Shaping a nanobody against mitochondrial glutaredoxin-related protein 5

The starting design was a 121-residue nanobody that sat against glutaredoxin-related protein 5, a mitochondrial protein from Pancrustacea, using all three of its CDR loops. Every structure and outcome described here was computed, and none was measured.

Target sequence: MAGLIRQVFRSNFTQRLPVALAQSHRFFSAEGNAPQTFTKEVLQKLVNTNKVVVFMKGNPEAPRCGFSNAVVQILRMHGVQYDAHDVLQSDELREKIKEFSEWPTIPQVFINGEFVGGCDILLQIHQSGDLIEELKKVGIESLLLQEANETDNKKEGK

Starting nanobody, numbered sequentially along the chain: QVQLQESGGGLVQPGGSLRLSCAASGFTFSKADMSWVRQAPGEGREWVSSIMGRFNITWYADSVKGRFTIARDNVKNTLYLLMDSLKSDDTAVYYCAKGGGGPDLGVFRYWGQGTQVTVSS

Modelled complex:
């Protein structure tokens, strides 16, 4: 499963201008005696901040594990803009997001505020085409669908 | 308010089959990932199998792969474990749990009371 993704990533993607992250200052230290707390309510808001939200090790430009990198590459292939949260910046976030999703591993992908899976699940639904359908449900047209339609139109137009 | 209730356990001979059921309420079953976990006498809990709510993707512990099948019925809000080719090592209390799979049991907050499966000659 994993080896096929690496070969595909040698393709023609030479330029990208995604604004995957809007904020350069993700983390603010609280000056009070109450530490930042990742309650269910806080995490619910966090996963609702964008149509696609990812919790990963590292960030999209520097993933810190192969599983997080695979999620980044799959989402790039589909042209998806998303919010990414680096769980290595907070042990509490890392543990609380697992409790929130009831899923024991990182990365974790949320679409429209609902947990859809980690690396293995995202890869499976990418390969089956279900990810294109999930993205459609939230108004995102995958680049892979656009490329397929353009190819079919060329064949039919001639 | 999440409730999980297992049933269908019993005594069976080696090579036999059983179907376990878990009736679920208090959450949107069709969207929830679900798991089976077992505990043999005198041992810790062992993850058995999981099924996703959204995609019907399943996975299994190596010890049961090819013999057990996890399934769900979203109309009846019921999780199943179909166990074939049972061995004495499968003797355990089987628990239904809300959440996705893998050996890390610490993420499971909601558990049923369990149903006993005994495989003996």
């Amino acid at each position: 499963m994993a080896g096929l993704i690496r070969q595909v990533f040698r393709s023609n993607f030479t330029q990208r201008l995604p604004v995957a992250l809007a904020q350069s200052h993700r983390f603010f230290s609280a000056e009070g005696n109450a530490p930042q707390t990742f309650t269910k309510e806080v995490l619910q808001k966090l996963v609702n901040t964008n149509k696609v939200v990812v919790f990963m090790k590292g960030n999209p430009e520097a993933p810190r594990c192969g599983f997080s990198n695979a999620v980044v590459q799959i989402l790039r292939m589909h042209g998806v803009q998303y919010d990414a949260h680096d769980v290595l910046q907070s042990d509490e976030l890392r543990e609380k997001i697992k409790e929130f999703s009831e899923w024991p591993t990182i990365p974790q992908v949320f679409i429209n505020g609902e947990f859809v899976g980690g690396c293995d699940i995202l890869l499976q639904i990418h390969q089956s085409g279900d990810l294109i359908e999930e993205l459609k449900k939230v108004g995102i047209e995958s680049l892979l669908l656009q490329e397929a339609n353009e190819t079919d139109n060329k064949k039919e137009g001639k | 308010q999440v409730q999980l209730q297992e049933s269908g356990g019993g005594l069976v001979q080696p090579g036999g089959s059983l179907r376990l059921s878990c009736a679920a309420s208090g959450f949107t079953f069709s969207k929830a990932d679900m798991s089976w976990v077992r505990q043999a006498p005198g041992e810790g809990r062992e993850w058995v199998s999981s099924i996703m709510g959204r995609f019907n993707i399943t996975w299994y512990a190596d010890s049961v792969k090819g013999r057990f099948t996890i399934a769900r019925d979203n109309v009846k809000n019921t999780l199943y474990l179909l166990m074939d080719s049972l061995k004495s090592d499968d003797t355990a209390v089987y628990y239904c749990a809300k959440g996705g799979g893998g050996p890390d049991l610490g993420v499971f907050r909601y558990w049923g009371q369990g149903t006993q499966v005994t495989v003996s000659s």

The binder's CDR2 lay over a hydrophobic patch formed by target V116, I121 and I125, with the acidic E114 and E134 at its rim. CDR3 rested against the target loop of E102, W103 and P104, while K31 in CDR1 made a salt bridge with target E114. Each step added substitutions to the current lead, the best design up to that point, and was judged against it.

The first step, P103S, replaced a CDR3 proline that had no lasting contact with the target. The variant ranked worse and could not be placed with confidence. Proline restricts the backbone, so it may have steadied this version of the loop.

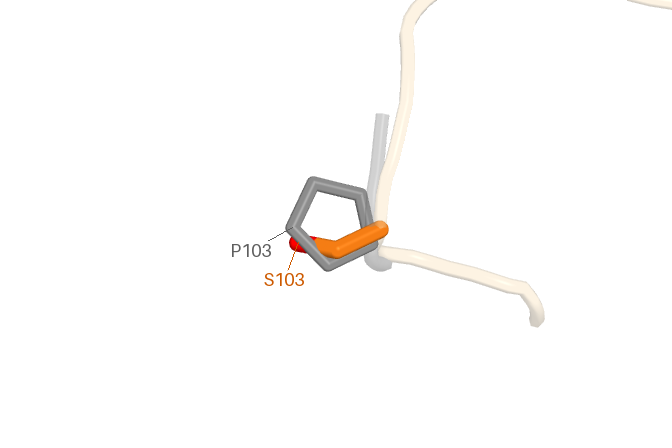
P103S, with the old side chain gray and the new one orange; target residues, blue in these close-ups, are too distant to appear here. Throughout, dashed lines are the polar contacts of just the one model drawn; the description keeps to bonds found in a majority of the models.

M52F+G53I enlarged two CDR2 neighbors, of which M52 lay against target I121 and G53 had no regular partner. The pair came out far behind in the prediction. No reliable pose emerged, and the two effects could not be separated.

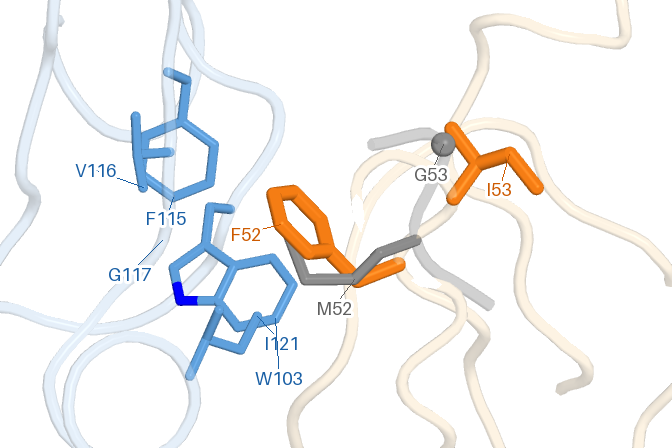
M52F+G53I beside target W103, F115, V116, G117 and I121.

G100H put a side chain on the CDR3 glycine whose backbone hydrogen-bonded to that of target E102. It underperformed badly in silico, and its placement was uncertain. The close backbone approach may depend on glycine's small size or flexibility.

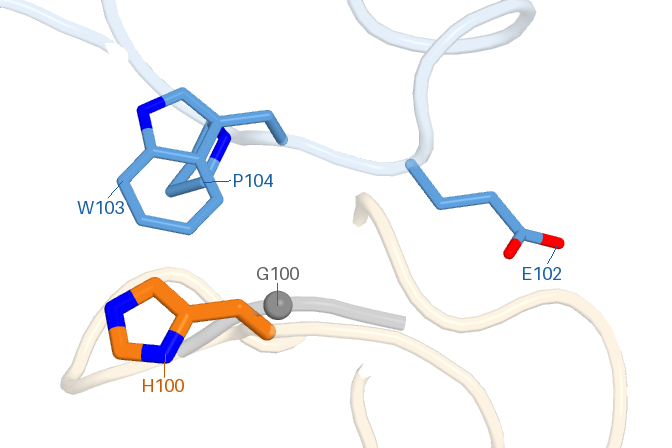
G100H beside target E102, W103 and P104.

M52F+P103S changed the methionine on target I121 together with the noncontacting CDR3 proline. Like P103S alone, it ranked worse. Without a dependable pose, it revealed little about the phenylalanine.

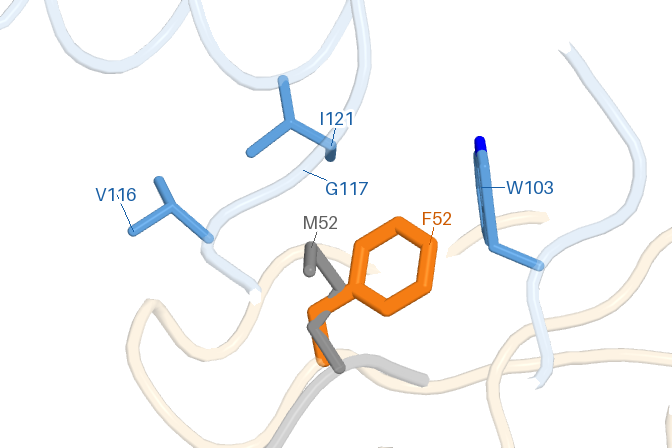
M52F beside target W103, V116, G117 and I121.

Next came R54A+G99Y. In CDR2, R54 formed salt bridges with target E114 and E134 and leaned on V116, while G99 in CDR3 grazed target E102. The pair was predicted to impair binding severely and gave no clear pose. Lost charge pairing, crowding by tyrosine, or both could have been responsible.

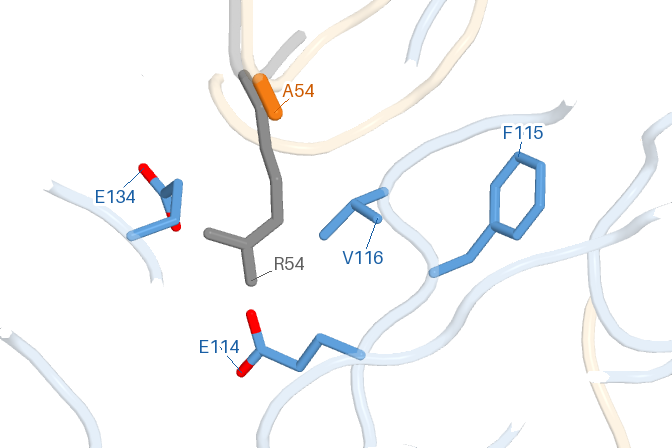
R54A laid onto the earlier pose, with target E114, F115, V116 and E134.

R54P changed only that bridging arginine. The variant ranked far worse, with no trustworthy placement. Proline cannot pair with the target's glutamates and may also have distorted CDR2.

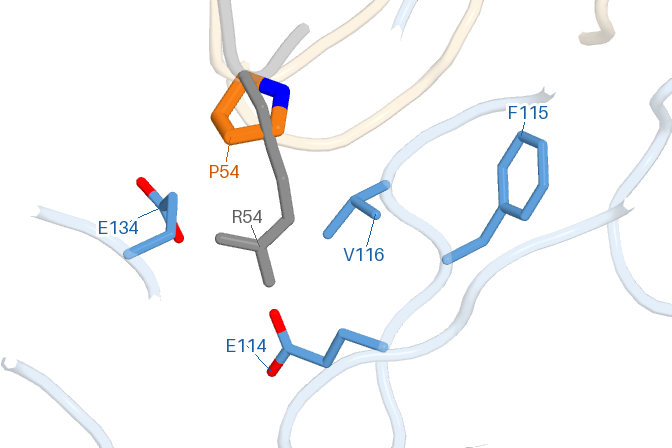
R54P laid onto the earlier pose, with target E114, F115, V116 and E134.

R54Y+F55L+G101R replaced the same arginine, the phenylalanine covering target V116, I121, I125 and E134, and a CDR3 glycine brushing target W103 and P104. By the model, this design was much less likely to bind. Its pose was unresolved, leaving lost salt bridges, reduced hydrophobic cover and a crowded CDR3 all as possible causes.

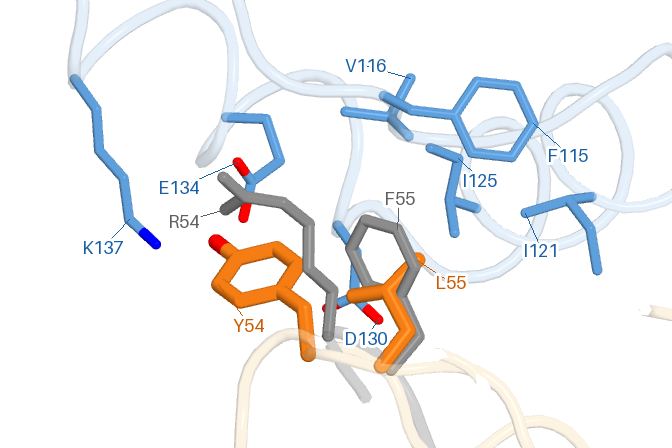
R54Y+F55L laid onto the earlier pose, with target residues including V116, I121, I125 and E134.

G53I was then made alone, at the CDR2 glycine that lacked a steady target contact. It fell far behind in the prediction and found no convincing placement. A branched side chain may have disturbed the loop in this sequence context.

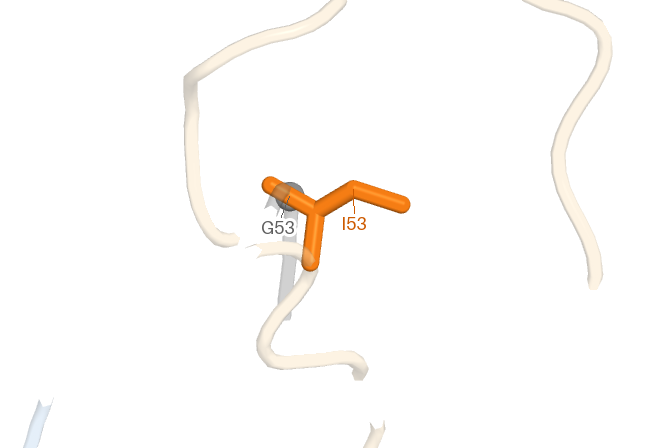
G53I laid onto the earlier pose, with no target residue near enough to draw.

D33T+P103S combined the proline substitution with a change in CDR1, where D33 lightly touched target W103 and F115. It outperformed the starting design by a wide margin in silico and became the current lead. T33 only grazed target W103, and binder S103 made no steady contact. Elsewhere, binder R109 gained a salt bridge with target E99, and binder V107 lost contact with target K98. Because P103S alone had ranked worse, the gain pointed to D33T, at least alongside the serine. Threonine probably avoided the cost of stripping water from a charged group beside aromatic rings.

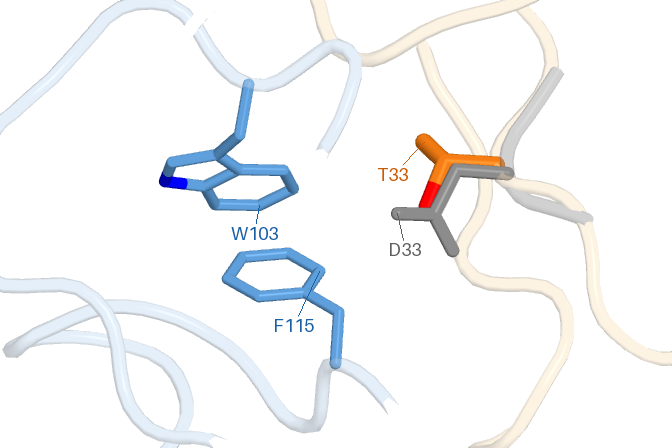
D33T beside target W103 and F115.

On this new lead, G100P replaced the glycine hydrogen-bonded to target E102. It ranked far worse and had no secure pose. Proline lacks a backbone NH and cannot adopt many of glycine's conformations, either of which could have mattered.

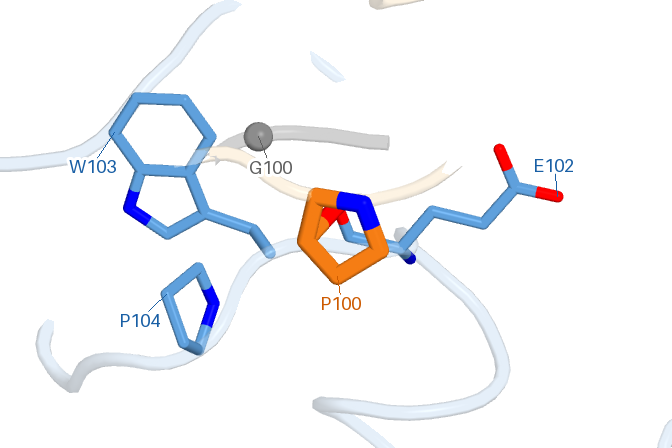
G100P beside target E102, W103 and P104.

G53I was tried again, with the glycine still lacking a regular target partner. This time it came out ahead in the prediction and was carried forward. The isoleucine made no steady contact either, so contacts did not explain the gain. The reversal showed that its predicted effect depended on the D33T+P103S background, perhaps through loop shape.

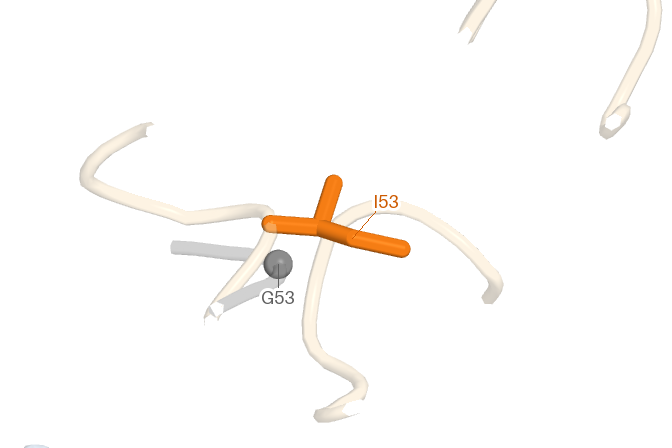
G53I, with no target residue near enough to draw.

R109E reversed the charge of the CDR3 arginine that lay against target E99 and formed a salt bridge with it. It underperformed in silico and was dropped. The glutamate paired with target K40 but also sat near the acidic target E102. Binder R54 picked up a bridge to target E114, and binder V107 returned to target K98. Repulsion and the lost arginine bridge may have outweighed those additions.

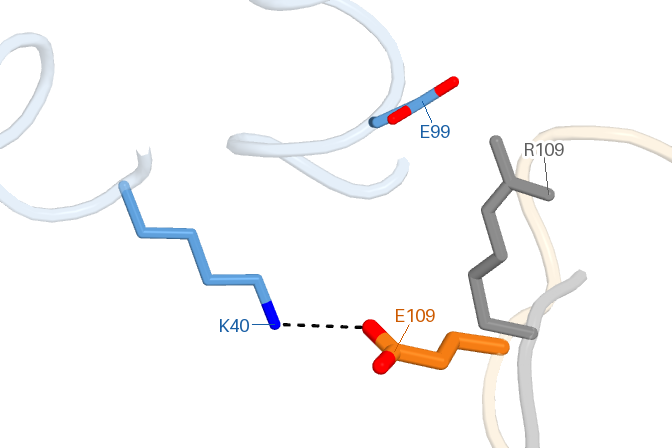
R109E beside target K40 and E99.

G100N offered another replacement for the glycine paired with the backbone of target E102. The prediction put it far behind. The hydrogen bond survived, the asparagine met target W103, and binder W59 reached target I121, but binder D104 left target P104. Keeping the bond was therefore not enough, and accommodating a side chain may have shifted CDR3.

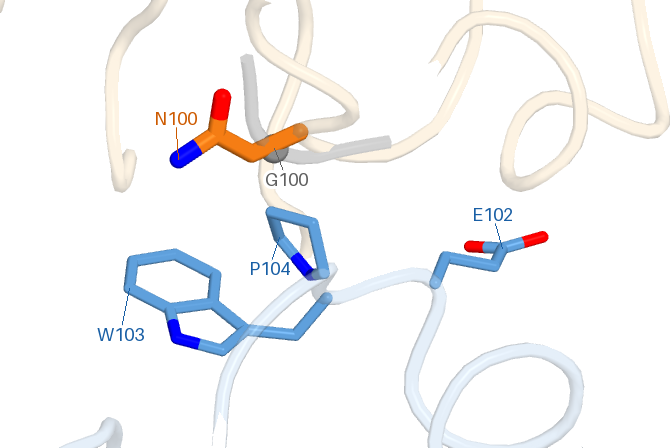
G100N beside target E102, W103 and P104.

F55S+D104N+Y110N altered the phenylalanine then resting on target V116, I125 and E134, the CDR3 aspartate on target P104, and a CDR3 tyrosine skimming target E102. The variant ranked far worse and could not be positioned reliably. Losing the ring over the hydrophobic patch was a plausible cause, though it was not isolated.

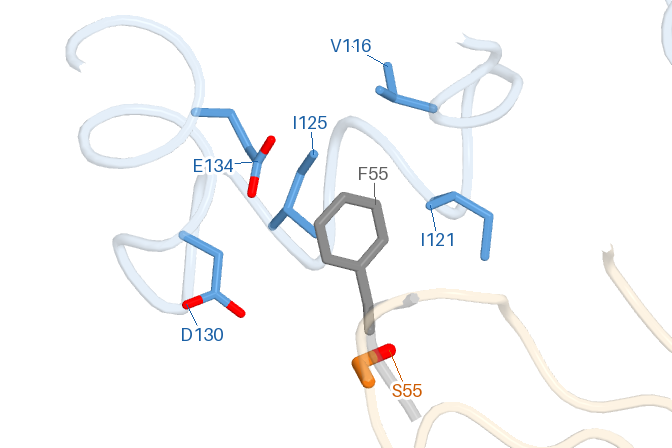
F55S laid onto the earlier pose, with target V116, I121, I125, D130 and E134.

G99L enlarged the CDR3 glycine that just reached target E102. It was predicted to impair binding greatly and left the pose in doubt. Like the earlier tyrosine, leucine may have been too bulky for this stretch of loop.

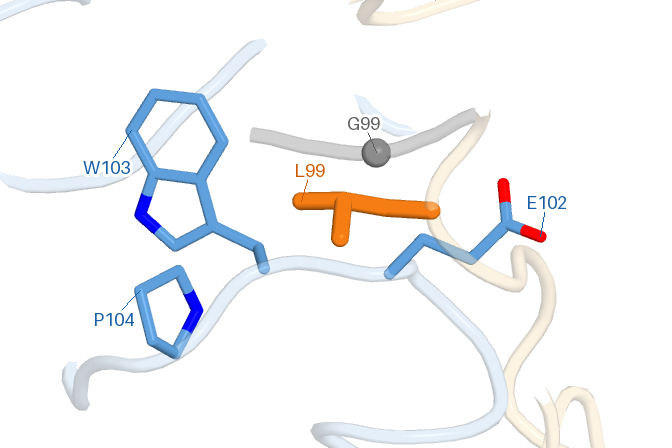
G99L laid onto the earlier pose, with target E102, W103 and P104.

K98N replaced the binder's CDR3 lysine, which lay along target E102 and formed a salt bridge with it. The variant was far less likely to bind, by the model, and had no settled placement. Asparagine, being shorter and neutral, probably could not hold that glutamate.

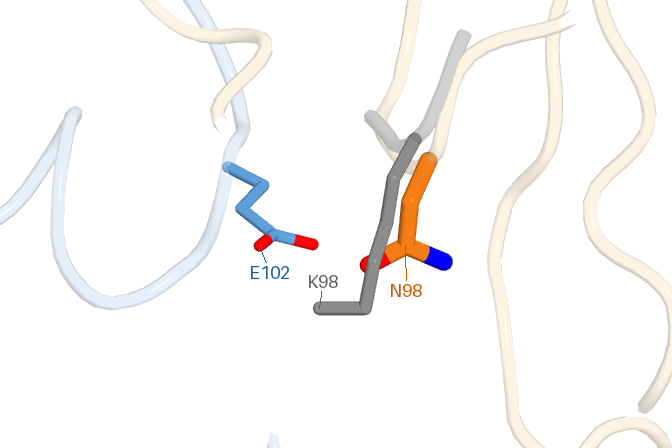
Binder K98N beside target E102.

G100M+D104Y+R109K changed the CDR3 partners of target E102, P104 and E99, respectively. It underperformed heavily in silico. The methionine kept the backbone hydrogen bond and pressed against target W103 and P104, while binder W59 gained contact with target I121. The tyrosine only brushed target E95 and P104, and the lysine grazed target E99 without a salt bridge. Loss of the glycine and the two loosened contacts could all have contributed.

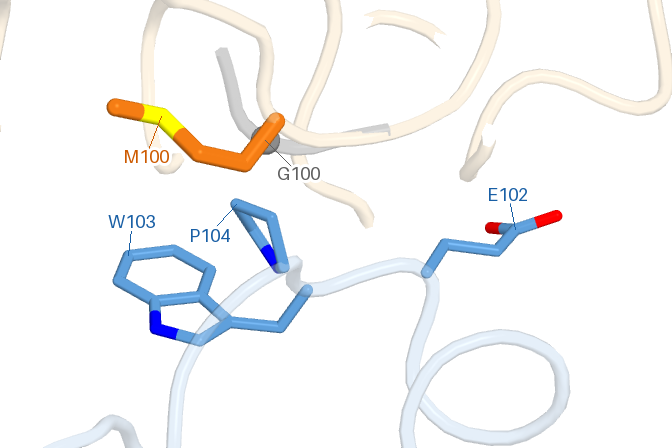
G100M beside target E102, W103 and P104.

M52F+W59N+L105I spanned CDR2 and CDR3. In the current lead, binder M52 touched target W103, F115, V116 and I121, binder W59 rested on target W103, and binder L105 had no steady partner. The combination ranked better and was kept. F52 retained the methionine's contacts and added target G117, neither N59 nor I105 engaged the target consistently, and binder V107 regained target K98. The rigid ring may have filled the patch better, but no single substitution could be credited.

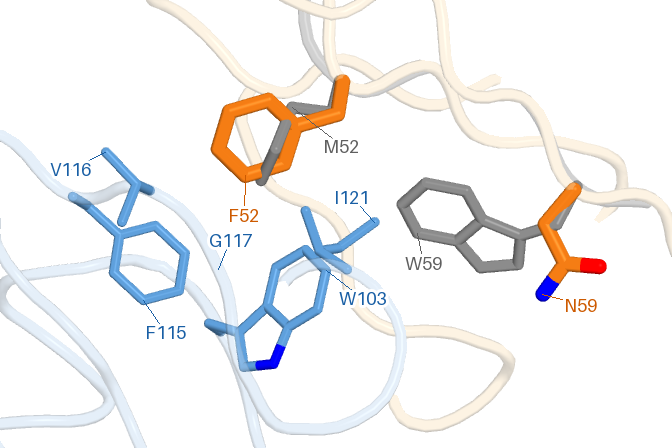
M52F+W59N beside target W103, F115, V116, G117 and I121.

That design, carrying D33T+M52F+G53I+W59N+P103S+L105I, was the best overall. It ranked far better than the start, and its interface was predicted with confidence.

Final nanobody: QVQLQESGGGLVQPGGSLRLSCAASGFTFSKATMSWVRQAPGEGREWVSSIFIRFNITNYADSVKGRFTIARDNVKNTLYLLMDSLKSDDTAVYYCAKGGGGSDIGVFRYWGQGTQVTVSS

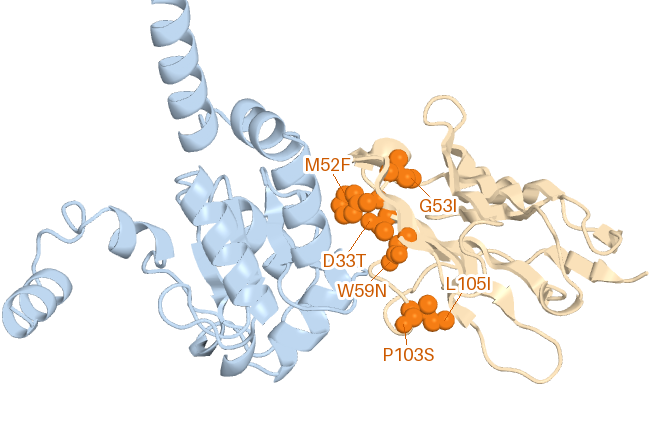
The final complex, with the target pale blue, the binder pale orange and side chains that differ from the start as orange spheres.

For this target, the predictions favored hydrophobic binder side chains at 52, 55 and 57 over the patch around target I121, with binder V107 against the loop bearing target W103. They favored positive charges facing the surrounding acids: binder R54 toward target E114 and E134, binder K98 toward target E102, and arginine over glutamate at binder position 109. Binder K31 also paired with target E114, although it, I57 and V107 were never varied.

Beside target W103, the predictions preferred neutral threonine to aspartate at binder position 33, and isoleucine at 53 helped only after D33T+P103S. They favored glycine at binder positions 99 and 100, where CDR3 met the backbone of target E102. The changes to avoid were adding side chains at those glycines, removing the charge of binder R54 or K98 and, less certainly, shrinking binder F55.